Designing a nanobody against LpqH

The target was the mycobacterial lipoprotein LpqH: MKSTTTSTDASATHSDSLTLAGTAFPLHDVQCRDMGGAVIVTAKTQSGEGVTVDAAGGKLETLDFSAGGIAYFWEPTSTGGAPPPTLTRDGDNYTVTGKIKQLHDYTKLSDFTFRATCPR

The starting nanobody, numbered sequentially along its chain, was: QVQLQESGGGLVQAGGSLRLSCAVSGSIKGIYIMDWYRQAPGKQRELVASLFPRDLTEYADSVKGRFTITRDNAKNTVYLQMNSLKPEDTAVYYCHAGRLFLLLLSGEYEYWGQGTQVTVSS

Structure prediction before any mutation:
């Protein structure tokens, strides 16, 4: 009796997600702004919390998101002692993976994976 | 404590120029976008210009080519240079700092100035 309720292909959106400390947050409303060689990717969780990724020339510049009521932040000068996250871009697909600290407690690091596809 | 203080508004003839200033006191944590909004009489508040990290900018179509948003980090001040002003630019202009998509649970993620009046006479 499996899959009888899943005949439509909703899996086209399965690639847009934030995984944080082992918890997956599906993302929607992905928007990508090209601003003179920089791309700013934004997206929302189901609760309306947000993710912002700032990338320029294939290089991650900043990363900011809230999930589960906790805000997280990364920039090159504020790492919490972790290596920089890894940005991978394949066409319109953006993947960012690594460790990120909490905005209000730099000693609290979490593993994360962000994946989003920019709409055409 | 973060505060935004606008100045530079006033009365100007159509075709003229004004420069608005937004002085930022305090330190804003995290990624913030500095914006100018305006609200004309009888209209809803609208976004005019945005200054993203690393001085990337975005403008409303109605002001593109006429308005320029900039920042002076030494003075911790954001500017809106308004050229070729039209009567329809008449509004209260607000400086705003905020994030695009974070929920504001305590108000610490969004700051507004008090507004400064710009009046463009024909």
């Amino acid at each position: 009796m499996k899959s009888t309720t899943t005949s439509t292909d909703a899996s086209a959106t399965h690639s847009d997600s934030l995984t944080l400390a082992g918890t997956a947050f599906p993302l929607h409303d992905v928007q990508c702004r090209d601003m003179g060689g920089a791309v700013i990717v934004t997206a929302k969780t189901q609760s309306g919390e947000g993710v912002t990724v700032d990338a320029a020339g294939g290089k991650l510049e900043t990363l900011d998101f809230s999930a589960g009521g906790i805000a997280y932040f990364w920039e090159p000068t504020s790492t919490g002692g972790a290596p920089p996250p890894t940005l991978t871009r394949d066409g319109d697909n953006y993947t960012v993976t690594g460790k990120i600290k909490q905005l209000h407690d730099y000693t609290k690091l979490s593993d994360f994976t962000f994946r989003a596809t920019c709409p055409r | 404590q973060v505060q935004l203080q606008e100045s530079g508004g006033g009365l100007v003839q159509a075709g003229g120029s004004l420069r608005l200033s937004c002085a930022v006191s305090g330190s804003i944590k995290g990624i913030y976008i500095m914006d100018w909004y305006r609200q004309a009489p009888g209209k809803q508040r609208e976004l005019v210009a945005s200054l993203f990290p690393r001085d990337l900018t975005e403008y409303a179509d109605s002001v593109k080519g006429r308005f320029t948003i900039t920042r002076d980090n030494a003075k911790n001040t954001v500017y809106l240079q308004m050229n070729s002003l039209k009567p329809e630019d008449t509004a209260v202009y607000y400086c705003h700092a905020g994030r695009l998509f974070l929920l504001l649970l305590s108000g610490e993620y969004e700051y507004w100035g008090q507004g400064t009046q710009v009046t463009v006479s024909s």

Every structure and binding effect described here was computed rather than measured.

1. Per the model, editing the binder's Phe52 to Trp and Phe101 to Trp probably boosted affinity. In CDR2, Trp52 kept its contacts with target Met35 and Ile40. In CDR3, Trp101 left target Thr42 and Lys44 for Asp64, Phe65, Ser66 and Ala71, still touching Gly50. It also hydrogen-bonded to Asp64, which a phenyl ring cannot do. This variant became the parent.

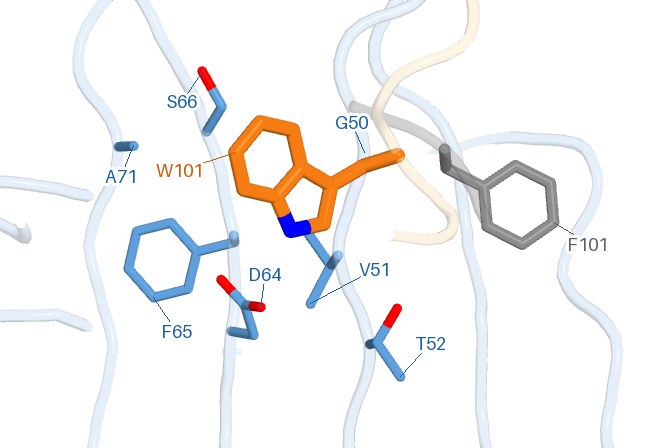
Phe101 to Trp near target Gly50, Asp64, Phe65 and Ala71, with the old side chain gray, the new one orange and target residues blue. Each close-up shows one of several predicted models, with close polar atoms joined by dashes; the text follows the consensus of the predictions, so the two can differ.

2. The Arg54 to Asn and Tyr109 to Phe edits were predicted to compromise affinity severely. In the parent, Arg54 formed a salt bridge with target Asp54, and Tyr109 lay against target Ala71, Leu103 and His104. The short, neutral asparagine could not supply that bridge, a plausible cost, though the variant had no reliable pose to inspect.

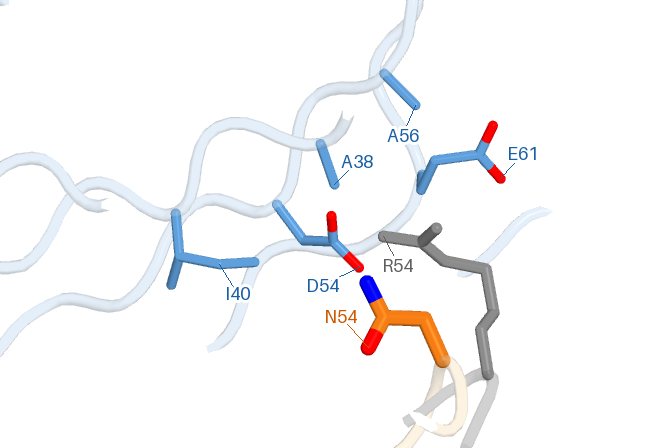
Arg54 to Asn, laid onto the parent's pose, near target Asp54 and Glu61.

3. Once Leu56 to Val and Tyr109 to Phe were introduced, the modelled interaction weakened. Valine shortened a side chain that had reached target Met35, while phenylalanine removed the hydroxyl at position 109. The model could not place this variant with confidence, and either edit might have been responsible.

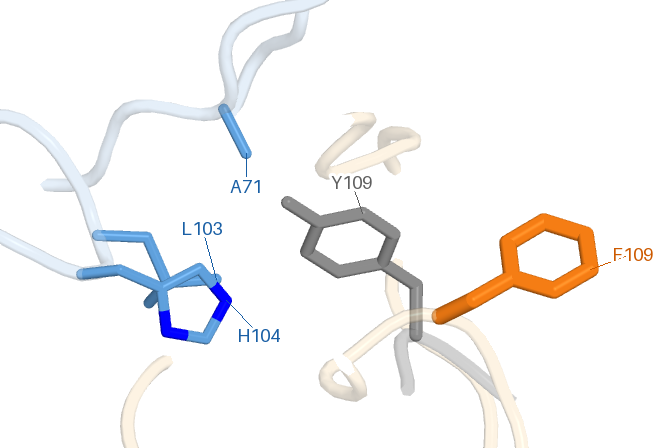
Tyr109 to Phe, laid onto the parent's pose, near target Ala71, Leu103 and His104.

4. Gly30 to Ser and Ile31 to Ala, within the binder's CDR1, strongly disfavored predicted binding. Gly30 had only grazed target Phe73 and Leu103, whereas Ile31 had rested on target Thr62 and Asp64. Alanine offered less surface there, but with no dependable pose the cause remained open.

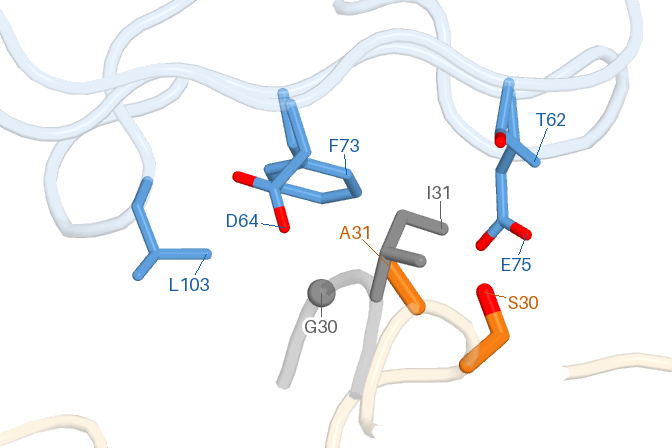
Gly30 to Ser and Ile31 to Ala, laid onto the parent's pose, near target Thr62, Asp64 and Phe73.

5. Per the model, Arg54 to Asn with Leu105 to Asn probably lowered affinity sharply, and no convincing pose emerged. The edits removed the charge that paired with target Asp54 and a leucine that had leaned on target Glu49. Both variants with Asn54 had now fallen steeply, implicating the salt bridge without isolating it.

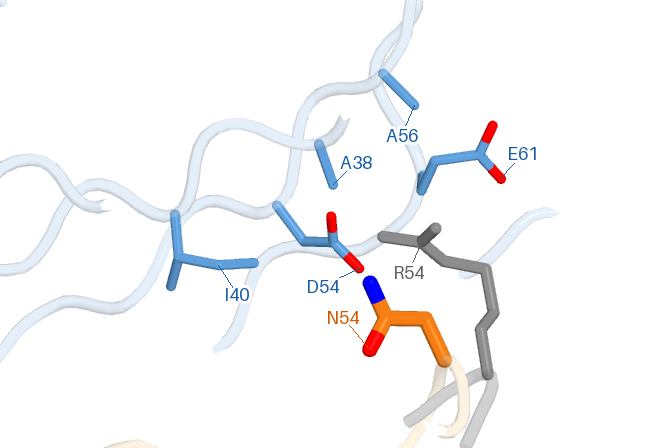
Arg54 to Asn, laid onto the parent's pose, beside target Ile40, Asp54 and Glu61.

6. The Arg99 to Leu and Leu100 to Gly edits compromised predicted affinity. These CDR3 residues had provided a salt bridge to target Asp64 and packing against target Thr42. Leucine has no charge and glycine no side chain, so both contacts were presumably lost, although the new pose was uncertain.

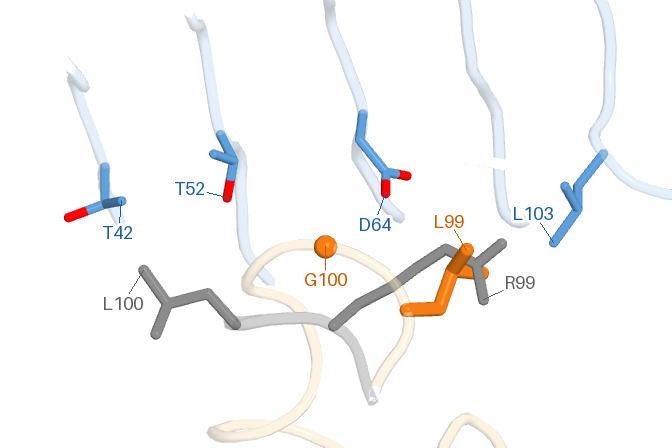
Arg99 to Leu and Leu100 to Gly, laid onto the parent's pose, near target Thr42 and Asp64.

7. Once Ile31 to Gly and Glu58 to Gln were introduced, the computed interaction weakened. Glycine gave up the side chain resting on target Thr62 and Asp64, and glutamine neutralized the salt-bridge partner of target Arg33. No trustworthy pose was available to distinguish their effects.

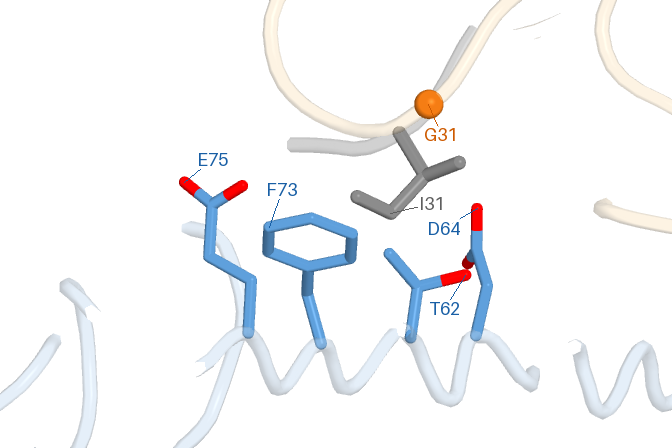
Ile31 to Gly near target Thr62, Asp64 and Phe73.

8. Lys29 to Asp, Gly30 to Ser, Ile31 to Gly and Leu100 to Phe, within the binding loops, strongly favored predicted binding. Where leucine had met only target Thr42, the flat ring of Phe100 also covered Lys44, Gly50 and Val51. Ser30 hydrogen-bonded to target Glu75, while Asp29 and Gly31 only brushed the surface. Ser30 and Gly31 had each appeared in a losing variant, so their value may have depended on the accompanying edits. All four were carried forward in the new parent.

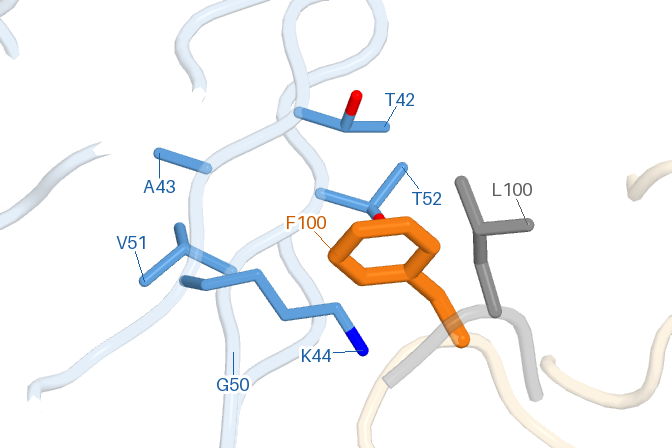
Leu100 to Phe near target Thr42, Lys44, Gly50 and Val51.

9. Per the model, Gly31 to Asn, Thr57 to Asp, Leu103 to Phe and Tyr109 to His probably lowered affinity greatly. In the parent, positions 31 and 57 had made only glancing contact, the binder's Leu103 had touched target Gly48, and Tyr109 had hydrogen-bonded to target His104. Four edits and an unresolved pose left the loss unexplained.

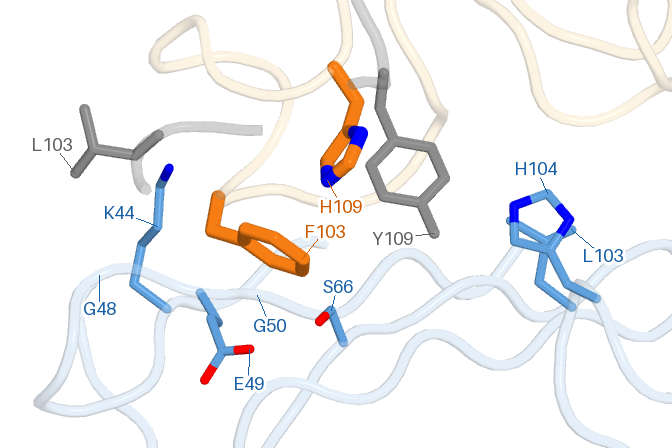
Binder edits Leu103 to Phe and Tyr109 to His, laid onto the parent's pose, near target Gly48, Leu103 and His104.

10. The Trp52 to Thr and Trp101 to Ser edits were predicted to compromise affinity heavily, leaving no credible pose. Trp52 had covered target Met35, Ile40 and Thr42, and Trp101 a broad patch including target Gly50, Phe65 and Ala71. Small polar side chains presumably could not replace so much ring surface.

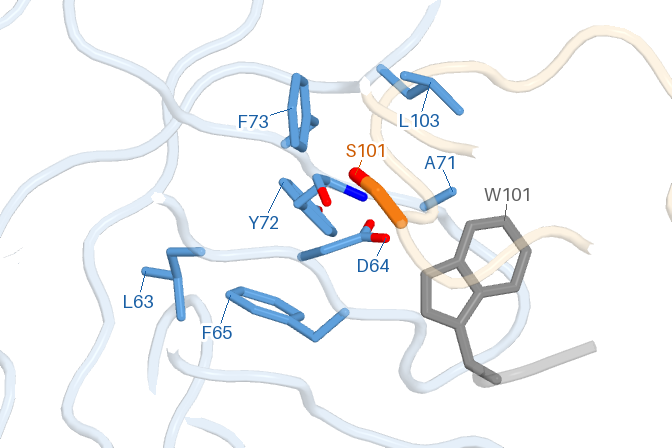
Trp101 to Ser, laid onto the parent's pose, near target Asp64, Phe65 and Ala71.

11. Once Ser30 to Val and Phe100 to Tyr were introduced, the modelled interaction weakened. Val30 touched target Phe73 and Glu75 but lacked the hydroxyl that had bonded to Glu75. Tyr100 kept target Thr42, Lys44 and Gly50 but lost Val51, and Trp101 slipped off target Glu49. Either the missing hydroxyl or the added one could have mattered.

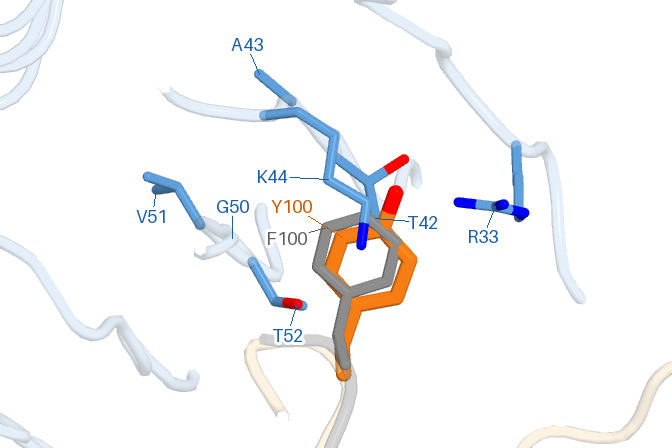
Phe100 to Tyr near target Thr42, Lys44, Gly50 and Val51.

12. Phe100 to Leu and Trp101 to Ser, within CDR3, strongly disfavored predicted binding. Leu100 only skimmed target Thr42 and Thr52. Ser101 made hydrogen bonds, through its side chain and backbone, with target Gly50, Thr52, Asp64 and Ser66. These evidently did not compensate for two lost rings, perhaps because polar groups must give up bonds to water to make them.

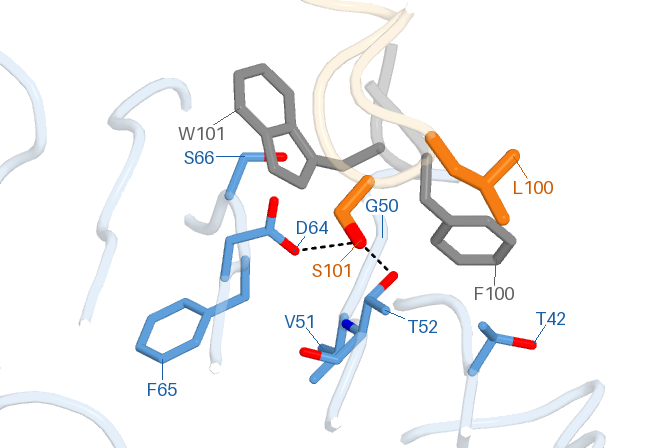
Phe100 to Leu and Trp101 to Ser near target Thr42, Gly50, Thr52 and Asp64.

13. Per the model, Gly31 to His with Phe100 to Leu probably lowered affinity steeply. His31 gained hydrogen bonds to target Asp64 and Glu75, but Trp101 and Ser30 lost theirs to the same residues, suggesting that histidine competed with them. Leu100 shifted to target Thr52 and Asp64, leaving the patch phenylalanine had covered.

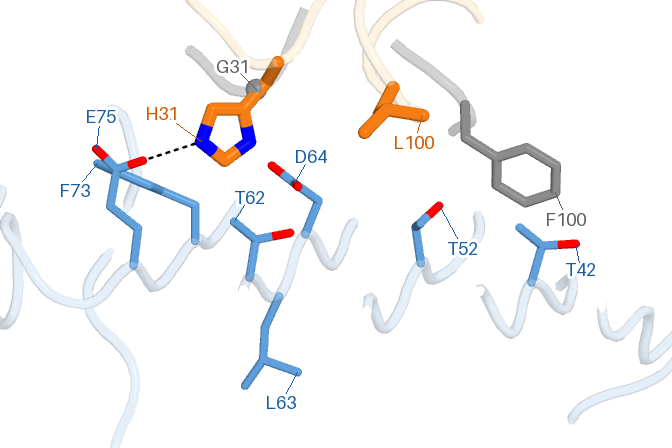
Gly31 to His and Phe100 to Leu near target Thr42, Thr52, Asp64 and Glu75.

14. The Asp29 to Lys and Phe100 to Leu edits, both reversions, severely compromised predicted affinity. Neither residue held a stable contact, and Trp101 lost its hydrogen bond to target Asp64 and its contact with target Ala71. Asp29 had hardly touched the target, and all three returns to Leu100 had fared poorly, so the missing ring was the likelier cause.

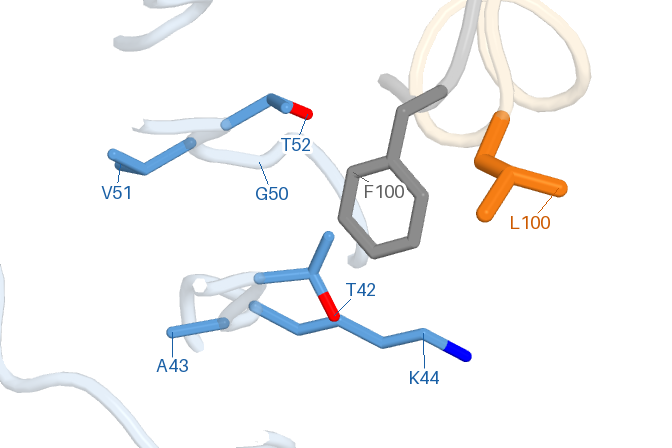
Phe100 to Leu near target Thr42, Lys44, Gly50 and Val51.

15. Once Trp52 to Phe and Trp101 to Phe were introduced, the computed interaction weakened greatly. Phe52 kept target Ile40 and reached Arg33 but lost Met35 and Thr42. Phe101 retained much of its patch, yet lost target Glu49, Leu103 and the hydrogen bond to Asp64. Aromatic character alone seemed insufficient for this pair of positions.

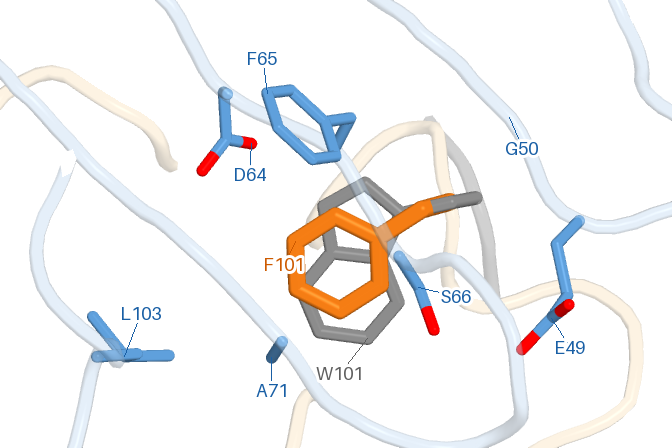
Trp101 to Phe near target Glu49, Asp64, Phe65 and Leu103.

16. Leu56 to Tyr and Leu102 to Ala, within the binding loops, favored predicted binding. Tyr56 kept target Met35 and exchanged Ile40 for Arg33, whose flat, charged group can pair well with an aromatic ring. Nearby, the binder's Glu58 added packing against Arg33, and its Arg54 against target Ala56. Position 102 had no lasting contact before or after, making tyrosine the likelier contributor, though neither edit was tested alone. This variant became the parent.

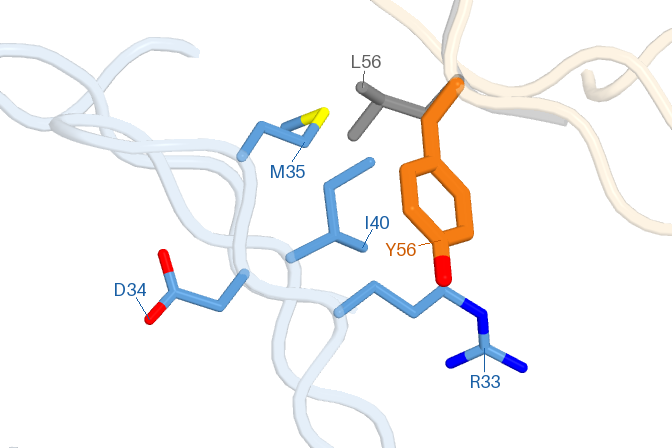
Leu56 to Tyr, with the parent laid onto the new pose, near target Arg33, Met35 and Ile40.

17. Per the model, Asp29 to Glu, Ser30 to Arg, Tyr56 to Phe and Phe100 to Trp probably lowered affinity sharply. Arg30 formed a salt bridge with target Glu75, and Phe56 added target Ile40. However, Glu29 left target Phe73, Trp100 lost target Gly50 and Val51, and Trp101 lost target Glu49 and Leu103. The larger ring at position 100 may have fitted poorly and disturbed its neighbor.

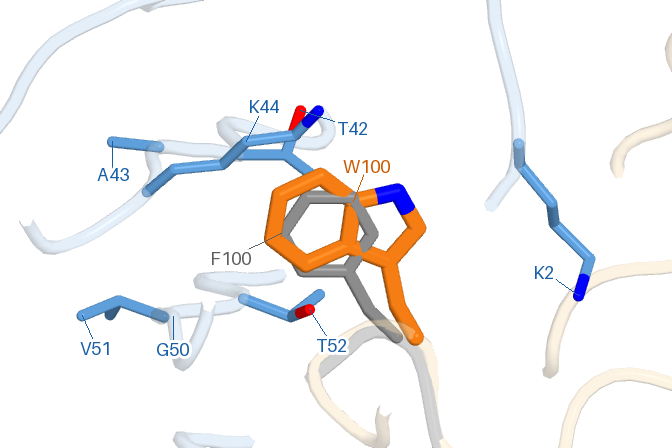
Phe100 to Trp near target Thr42, Lys44, Gly50 and Val51.

18. The Tyr56 to Phe and Arg99 to Tyr edits were predicted to compromise affinity. Phe56 still lay against target Arg33 and Met35. Tyr99 touched target Asp64 and Leu103 but could not form arginine's salt bridge to Asp64, and Phe100 lost target Ala43 and Gly50. The missing charge was a plausible cause, though the hydroxyl at position 56 might also have counted.

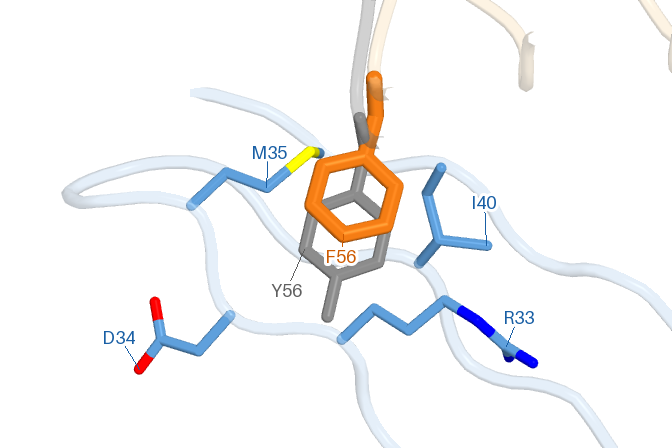
Tyr56 to Phe near target Arg33, Met35 and Ile40.

The best design was variant 16, with a confidently modelled interface and far better predicted binding than the start. It carried Asp29, Ser30, Gly31, Trp52, Tyr56, Phe100, Trp101 and Ala102 as its edits: QVQLQESGGGLVQAGGSLRLSCAVSGSIDSGYIMDWYRQAPGKQRELVASLWPRDYTEYADSVKGRFTITRDNAKNTVYLQMNSLKPEDTAVYYCHAGRFWALLLSGEYEYWGQGTQVTVSS

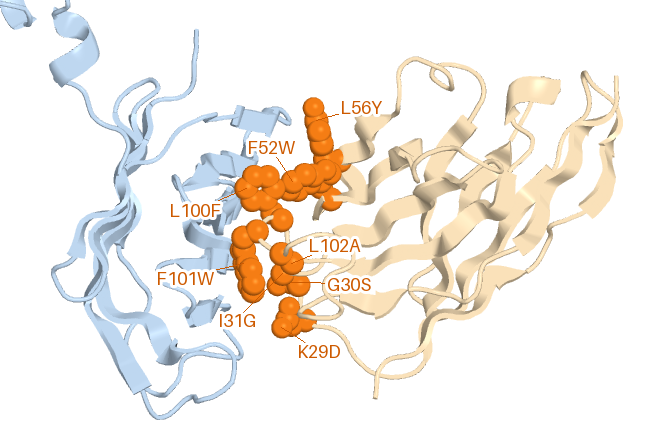
The final complex, with the target pale blue, the binder pale orange and side chains that differ from the start as orange spheres.

Overall, the predictions favored aromatic rings of particular sizes against the target's strands. In the binder's CDR3, they favored Phe100 over target Thr42 to Lys44, Gly50 and Val51, and Trp101 spanning target Gly50, Phe65 and Ala71 while hydrogen-bonding to Asp64. In CDR2, they favored Trp52 on target Ile40 and Thr42, and Tyr56 against target Arg33 and Met35.

Around these rings, they favored keeping three salt bridges: binder Arg54 to target Asp54, binder Glu58 to target Arg33, and binder Arg99 to target Asp64. Tyr109 was best retained beside target Leu103 and His104. The preferred CDR1 had Asp29 on target Phe73, a small hydrogen-bond donor, Ser30, facing target Glu75, and glycine at 31.

Because edits always came in groups, these preferences remained inferences. The predictions argued against neutralizing those salt bridges, shrinking the tryptophans, replacing Phe100 with leucine or a larger ring, and adding polar contacts at the expense of broad aromatic packing.